# Side-chain swaps in a nanobody against an SseB N-terminal domain-containing protein

The target was the SseB protein N-terminal domain-containing protein from [Ruminococcus] lactaris.

Target sequence: MADYEKAVKEGRLTLPSSDQCSKIAATTFTDAPDGILEIVIPANIIFIEEGTFADLKDVEWYETEPDNPVYVSRDGVLFSEQETCLFAFPAGRTGIYPIPENVVRLAKDAFSESRLFKVIGMKERGMEQTDLPDTLVVE

Starting nanobody, numbered sequentially along the chain: QVQLVESGGGLVQPGRSLRLSCAASGYISRGSQRAWYRQAPGKQRELVASITTESNIEYADSVKGRFTISRDNGKNTVYLQMNSLKPEDTAVYYCNVPTGDYWGQGTQVTVSS

Computed backbone of the complex, before any changes:
Amino acid sequence: MADYEKAVKEGRLTLPSSDQCSKIAATTFTDAPDGILEIVIPANIIFIEEGTFADLKDVEWYETEPDNPVYVSRDGVLFSEQETCLFAFPAGRTGIYPIPENVVRLAKDAFSESRLFKVIGMKERGMEQTDLPDTLVVE
Amino acid sequence: QVQLVESGGGLVQPGRSLRLSCAASGYISRGSQRAWYRQAPGKQRELVASITTESNIEYADSVKGRFTISRDNGKNTVYLQMNSLKPEDTAVYYCNVPTGDYWGQGTQVTVSS
Repeated sequence: MADYEKAVKEGRLTLPSSDQCSKIAATTFTDAPDGILEIVIPANIIFIEEGTFADLKDVEWYETEPDNPVYVSRDGVLFSEQETCLFAFPAGRTGIYPIPENVVRLAKDAFSESRLFKVIGMKERGMEQTDLPDTLVVE
Repeated sequence: QVQLVESGGGLVQPGRSLRLSCAASGYISRGSQRAWYRQAPGKQRELVASITTESNIEYADSVKGRFTISRDNGKNTVYLQMNSLKPEDTAVYYCNVPTGDYWGQGTQVTVSS
């Protein structure tokens, strides 16, 4: 269970680090409050359903523990599949984001609720997602 | 609640440099965008530079190659290095955090012989 009281106070939510919890279901954040700015993924979490973070509209940074064998953070953007899949873009982030050249796939809802002005590399590489915000310029 | 305080403005001759600082109090995540705006008398406030990460930076065309934005998350501070200053750069410079719409009180930069 996520500790939302501490997370709202500190702005950071750390996912469970128990050996008995290695998977995160898409419904995990159904009741999450506003104001979570950072998500930390411990090394024991090796499976997160795609779209799990879709409704976390305030997140500005995803971080992973360095030994996580599946997920990695680059500049606060969450990647999987040896950095070839952009797993989750932090929706609370603004500005312009060029998708890294090695990315060949976007996870389900990776750019959901995005506050970006512009994303570069999605349309030109044929990786367009549906249901993107009207305010997002897709290139 | 976040408060932003700019410093480093002043009067300088054309061609010289200034470094502006914007210190923040309160919680700002390392993924939050930081920006510098400027406003000359009688003109609208305009974006000068913004930074989210060191690999995600934007500049106004009028300052590209002369100004550099950077941030130090450990000090909760963003900087604007202004080189090769021109009289056209004369303005009040404001720092801004778009998330939450926070603004500093501004620091005056005057470029004049």

All structures and binding outcomes here were predicted by computation, not measured.

## CDR3 and CDR1

There was reason to expect that p.Thr99Arg, in CDR3, made binding stronger than in the starting design. The start had no reliable pose, whereas Arg99 lay against target Asp58 and Glu60 and formed salt bridges with both. Pairing with these acids probably outweighed the like charge of nearby target Arg115. This candidate became the running best.

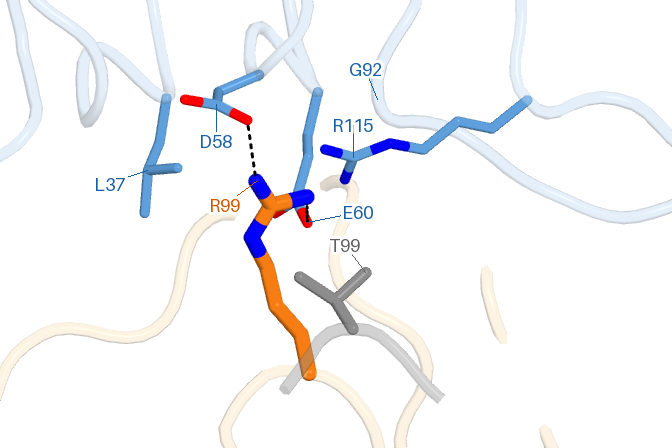
Binder p.Thr99Arg with target Leu37, Asp58, Glu60, Gly92 and Arg115; in close-ups the old side chain is gray, the new one orange and target residues blue. Only one of the repeated predictions is pictured each time, with dashes for its possible hydrogen bonds; a bond that most other predictions lack is treated as absent in the text.

The predicted outcome of p.Ser32Asp, in CDR1, was a greatly destabilized complex. Ser32 had hydrogen-bonded to target Glu60, and the candidate could not be placed with confidence. Replacing a hydroxyl with a carboxylate plausibly turned that attraction into repulsion.

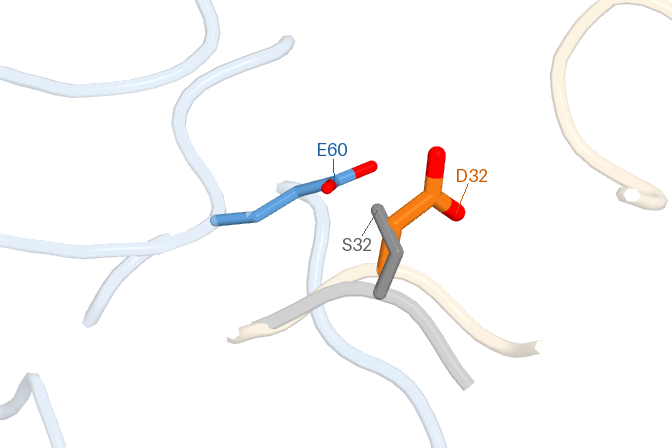
Binder p.Ser32Asp with target Glu60.

With p.Ser29Asn/p.Arg30Val/p.Asn56Trp on the binder, predicted binding fell far below the running best. In CDR1, Ser29 had hydrogen-bonded to target Glu60, while Arg30 had formed salt bridges with target Glu38 and Glu63 and rested against Trp61. Asn56, in CDR2, had only grazed target Thr94 and Ile96. No dependable pose remained, and lost polar contacts could not be separated from the added bulk of tryptophan as causes.

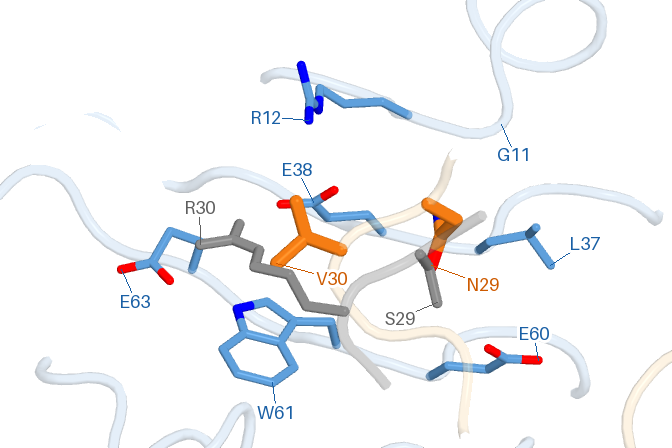
Binder p.Arg30Val and p.Ser29Asn with target residues including Glu38, Glu60, Trp61 and Glu63.

Of the running best and the p.Arg30Gln candidate, neither was predicted to be the better binder. Gln30 gave up the salt bridges to target Glu38 and Glu63 but stayed against Trp61 and hydrogen-bonded to Glu38 through its own backbone. Positive charge therefore seemed dispensable here. Arg30 was retained.

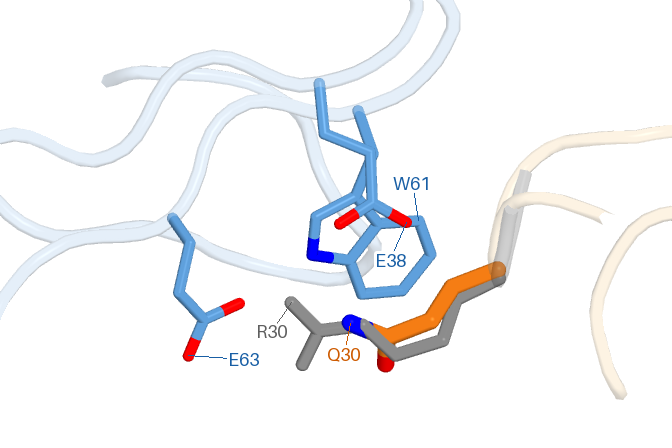
Binder p.Arg30Gln with target Glu38, Trp61 and Glu63.

The swaps p.Ser29Thr/p.Arg30Glu/p.Arg99Ser were expected to make binding weaker, and the pose became uncertain. They altered the Ser29 hydroxyl's surroundings at target Glu60, put an acid where Arg30 had met target Glu38 and Glu63, and removed the charge with which Arg99 had engaged target Asp58 and Glu60. Poorer charge matching was a likely cause, though no swap was isolated.

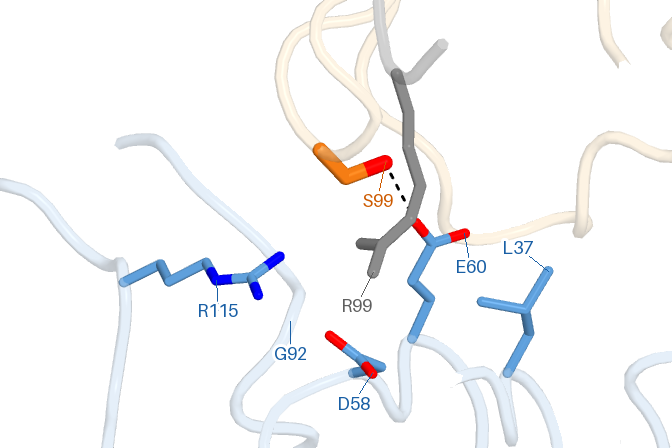
Binder p.Arg99Ser with target Leu37, Asp58, Glu60, Gly92 and Arg115.

The computed outcome of p.Arg99Gly was a much less stable complex, with no trustworthy pose. Glycine could replace neither the packing nor the salt bridges of Arg99 at target Asp58 and Glu60, and may also have loosened CDR3. This single swap suggested that Arg99 anchored the interface.

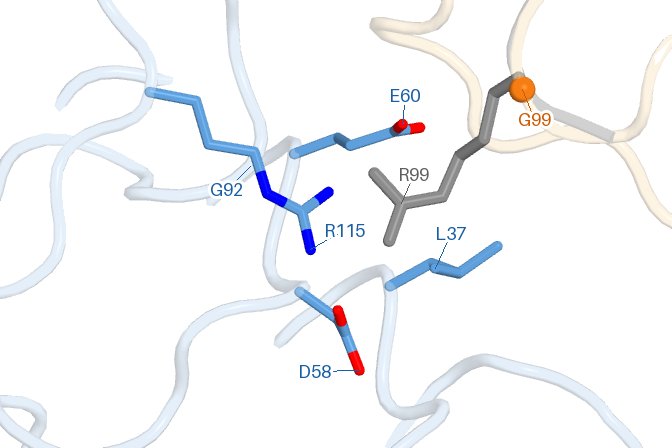
Binder p.Arg99Gly, laid onto the earlier design's pose, with target Leu37, Asp58, Glu60, Gly92 and Arg115.

With p.Arg30Thr, predicted binding stayed about level with the running best. Thr30 lost the salt bridges but kept contact with target Trp61 and hydrogen-bonded to Glu38 through both backbone and side chain. Binder Tyr27 meanwhile exchanged contact with target Leu37 for Arg12. A neutral polar residue again appeared sufficient, and the running best was unchanged.

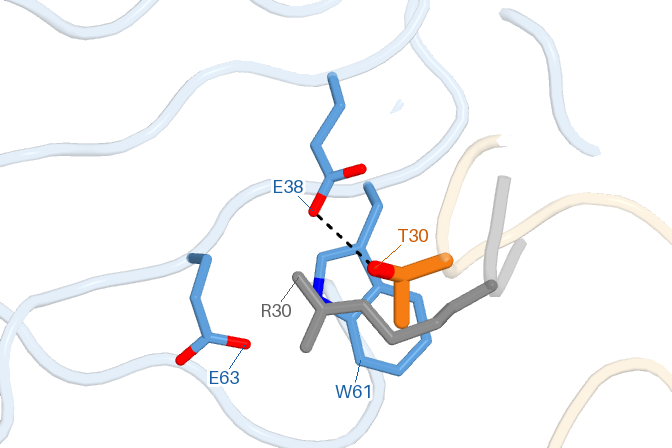
Binder p.Arg30Thr with target Glu38, Trp61 and Glu63.

## CDR2 alongside the other loops

Between the running best and the p.Thr52Val/p.Asn56Ser candidate, the better predicted binder was the candidate. In CDR2, Thr52 had merely brushed target Arg93, whereas Val52 packed against it, as suits the aliphatic stretch of an arginine. Ser56 replaced the faint contacts of Asn56 with a hydrogen bond to the backbone of target Ile96. Binder Glu58 also settled against Ile96, and Arg99 gained a hydrogen bond to the backbone of target Asp58. Either swap could have helped, and both were carried forward.

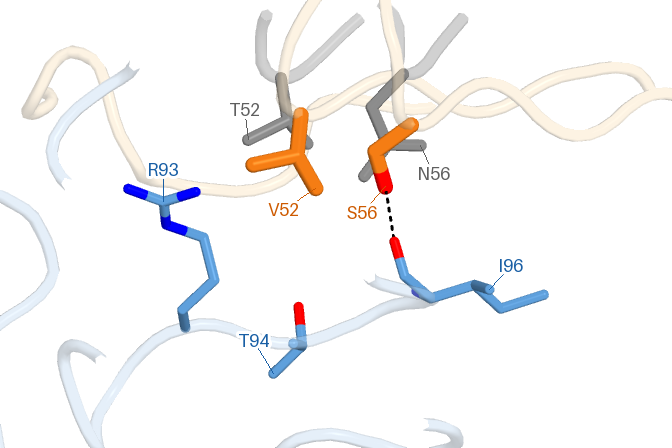
Binder p.Asn56Ser and p.Thr52Val with target Arg93, Thr94 and Ile96.

There was reason to expect far weaker binding from p.Gln33Val/p.Arg99Asn, which yielded no reliable pose. Valine could not reproduce the hydrogen bond from Gln33, in CDR1, to target Thr94. Asparagine lacked the charge and reach with which Arg99 had engaged target Leu37, Asp58, Glu60 and the Gly92 backbone. Losing Arg99 might have been enough, leaving the effect of Val33 unknown.

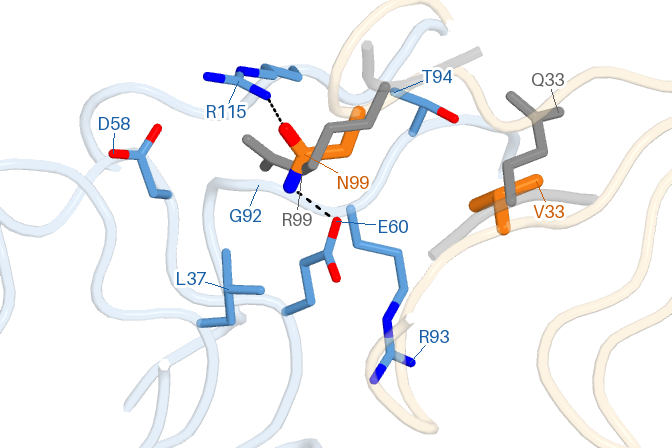
Binder p.Arg99Asn and p.Gln33Val with target residues including Leu37, Asp58, Glu60 and Thr94.

The modelled outcome of p.Ser29Gly/p.Val52Leu/p.Ser55Ile was severe destabilization, leaving the pose unresolved. Ser29 had rested against target Glu38 and hydrogen-bonded to Glu60, Val52 had lain against target Arg93, and Ser55 had skimmed target Asp75 and Pro98. The missing hydroxyl, crowding by the larger CDR2 side chains, or both may have been responsible.

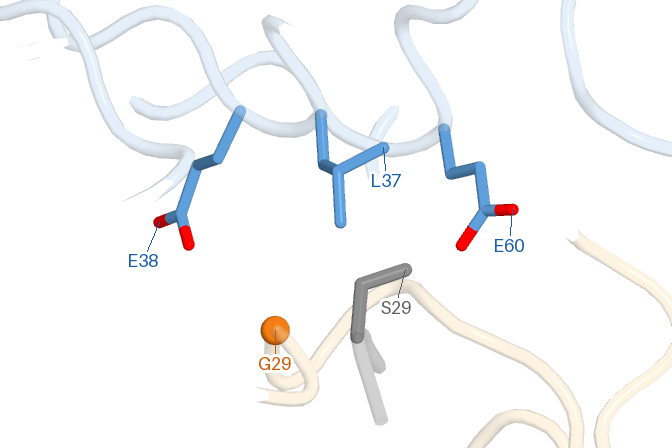
Binder p.Ser29Gly with target Leu37, Glu38 and Glu60.

With p.Ser29Gly/p.Arg30Ser, predicted binding dropped far below the running best, again without a credible pose. The swaps removed the Ser29 hydroxyl at target Glu60 and the Arg30 side chain that had reached target Glu38, Glu63 and Trp61, albeit near the like charge of Arg12. Because position 30 had tolerated neutral polar residues, suspicion fell more on Gly29, although it was not tested alone.

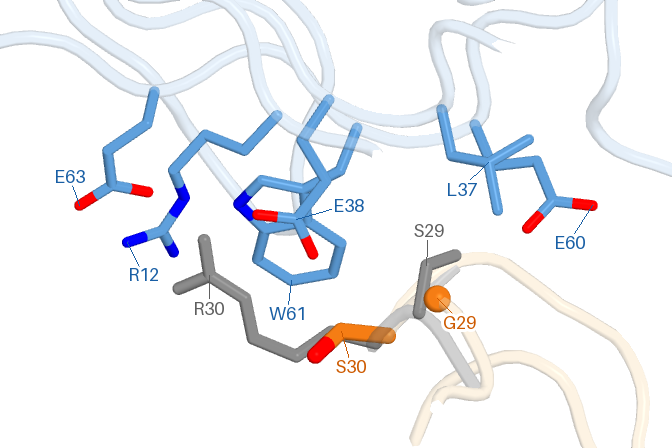
Binder p.Arg30Ser and p.Ser29Gly, laid onto the earlier design's pose, with target residues including Glu38, Glu60, Trp61 and Glu63.

Of the running best and the p.Gln33Glu/p.Thr53Ile/p.Ser56Asp candidate, the predictions favored the candidate. Each new residue kept its predecessor's target contact: Glu33 hydrogen-bonded to Thr94, Ile53 lay against Asp75, and Asp56 hydrogen-bonded to the Ile96 backbone. Binder Tyr27 gained contact with target Gly11, but binder Glu58 left Ile96, and Arg99 lost its bonds to target Asp58. These contacts did not clearly explain the gain. All three swaps entered the running best.

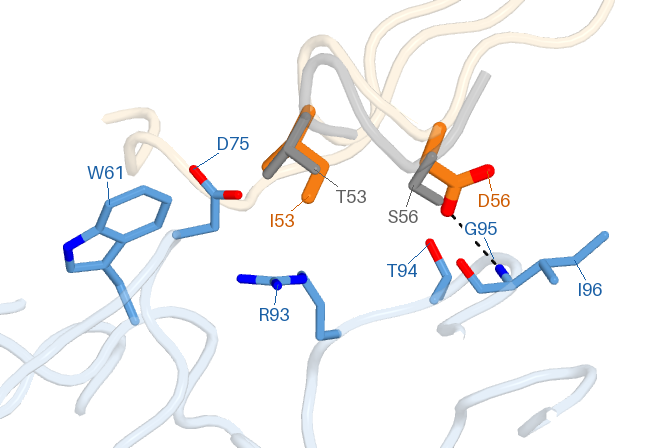
Binder p.Thr53Ile and p.Ser56Asp with target residues including Asp75, Arg93, Thr94 and Ile96.

The swap p.Ser55Arg was expected to make binding neither stronger nor weaker. Arg55 turned a glancing contact with target Asp75 into a salt bridge, but the cost of desolvating and ordering a long side chain may have cancelled the benefit. Ser55 stayed.

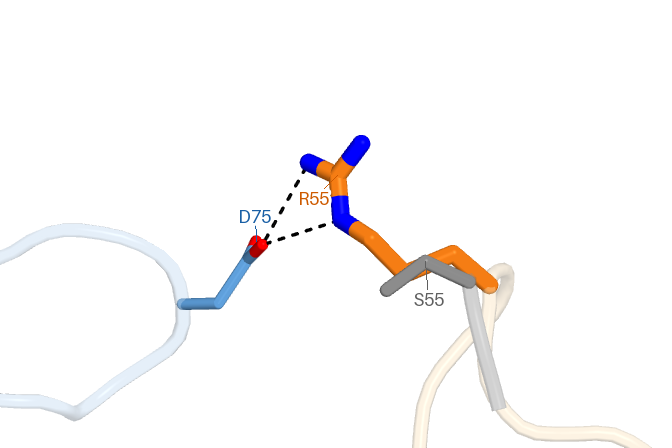
Binder p.Ser55Arg with target Asp75.

The predicted outcome of p.Ile53Thr/p.Arg99Thr, both reversions, was a far less stable complex. Thr53 lost contact with target Asp75 and only grazed Arg93. Thr99 still touched and hydrogen-bonded to target Glu60, but lacked the salt bridge and no longer reached Leu37. The result fitted a preference for arginine at position 99, though Thr53 may have contributed.

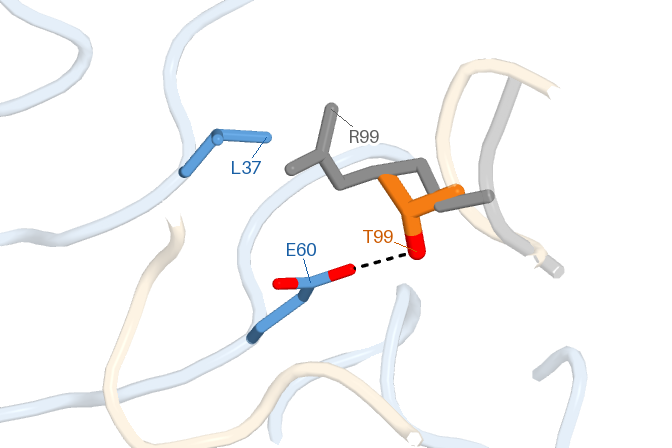
Binder p.Arg99Thr with target Leu37 and Glu60.

## CDR1 and its surroundings

With p.Ile28Val/p.Arg34Tyr, predicted binding rose above the running best. Neither original CDR1 residue had touched the target consistently; Val28 only brushed target Leu37, and Tyr34 made no lasting contact. The effect was therefore probably indirect, perhaps through loop shape. Binder Tyr27 left target Gly11 and Glu38 to lie against Gly35 and hydrogen-bond to its backbone, while Arg99 gained packing against target Glu60. Both swaps were kept.

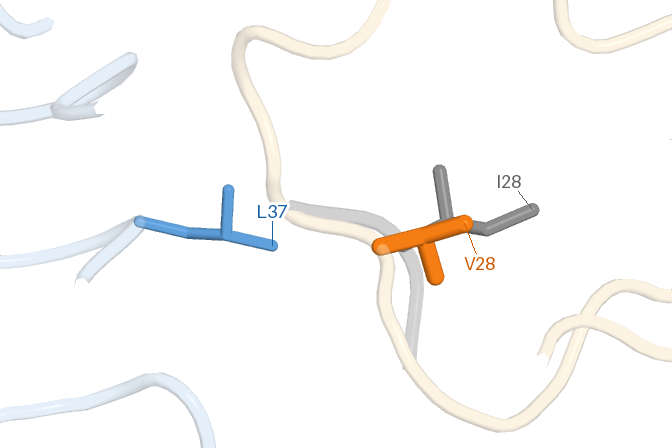
Binder p.Ile28Val with target Leu37.

Between the running best and the p.Ser29Asn/p.Gly31Leu/p.Asp56Asn candidate, the running best was by far the better predicted binder. Ser29 had nestled against target Leu37 and Glu38 while hydrogen-bonding to Glu60. Gly31 had sat just within reach of target Glu60, Trp61 and Arg93, and Asp56 had bonded to the target Ile96 backbone. The candidate had no dependable pose, possibly because larger side chains crowded CDR1, but the swaps were not separated.

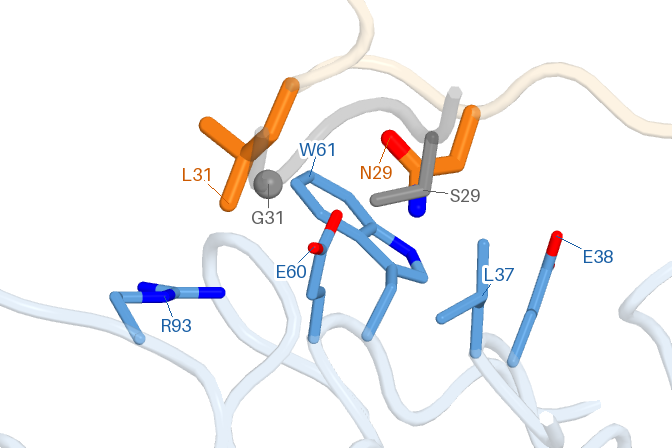
Binder p.Ser29Asn and p.Gly31Leu with target Leu37, Glu38, Glu60, Trp61 and Arg93.

## The assembled interface

The best design overall carried p.Ile28Val/p.Gln33Glu/p.Arg34Tyr/p.Thr52Val/p.Thr53Ile/p.Asn56Asp/p.Thr99Arg. It had a confidently modelled interface and was predicted to bind far better than the start.

Final sequence: QVQLVESGGGLVQPGRSLRLSCAASGYVSRGSEYAWYRQAPGKQRELVASIVIESDIEYADSVKGRFTISRDNGKNTVYLQMNSLKPEDTAVYYCNVPRGDYWGQGTQVTVSS

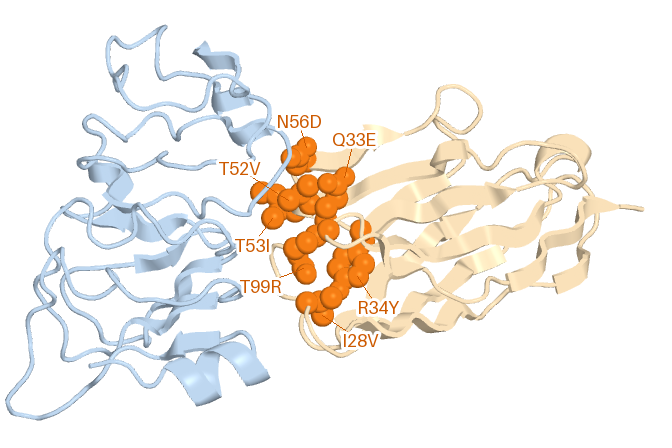
The whole final complex, with the target pale blue, the binder pale orange and side chains that differ from the start as orange spheres.

The predictions favored a binder organized around target Glu60, which received a salt bridge from Arg99 and hydrogen bonds from the small hydroxyl residues Ser29 and Ser32. Binder Tyr27 and Arg99 covered neighbouring target Leu37, with Tyr27 also meeting Gly35. Position 30 rested against target Trp61 and accepted arginine, glutamine or threonine.

On the other side of the site, the favored design placed aliphatic Val52 and Ile53 against target Arg93 and Asp75, and hydrogen-bonding Glu33 and Asp56 at target Thr94 and the Ile96 backbone. These residues, like Val28 and Tyr34, were supported only in combination, and an added salt bridge from position 55 brought no predicted gain.

The predictions argued most directly against an acid at binder position 32 and against giving up Arg99. Replacing Ser29 or enlarging Gly31 also appeared unfavorable, although those swaps were only tried together with others.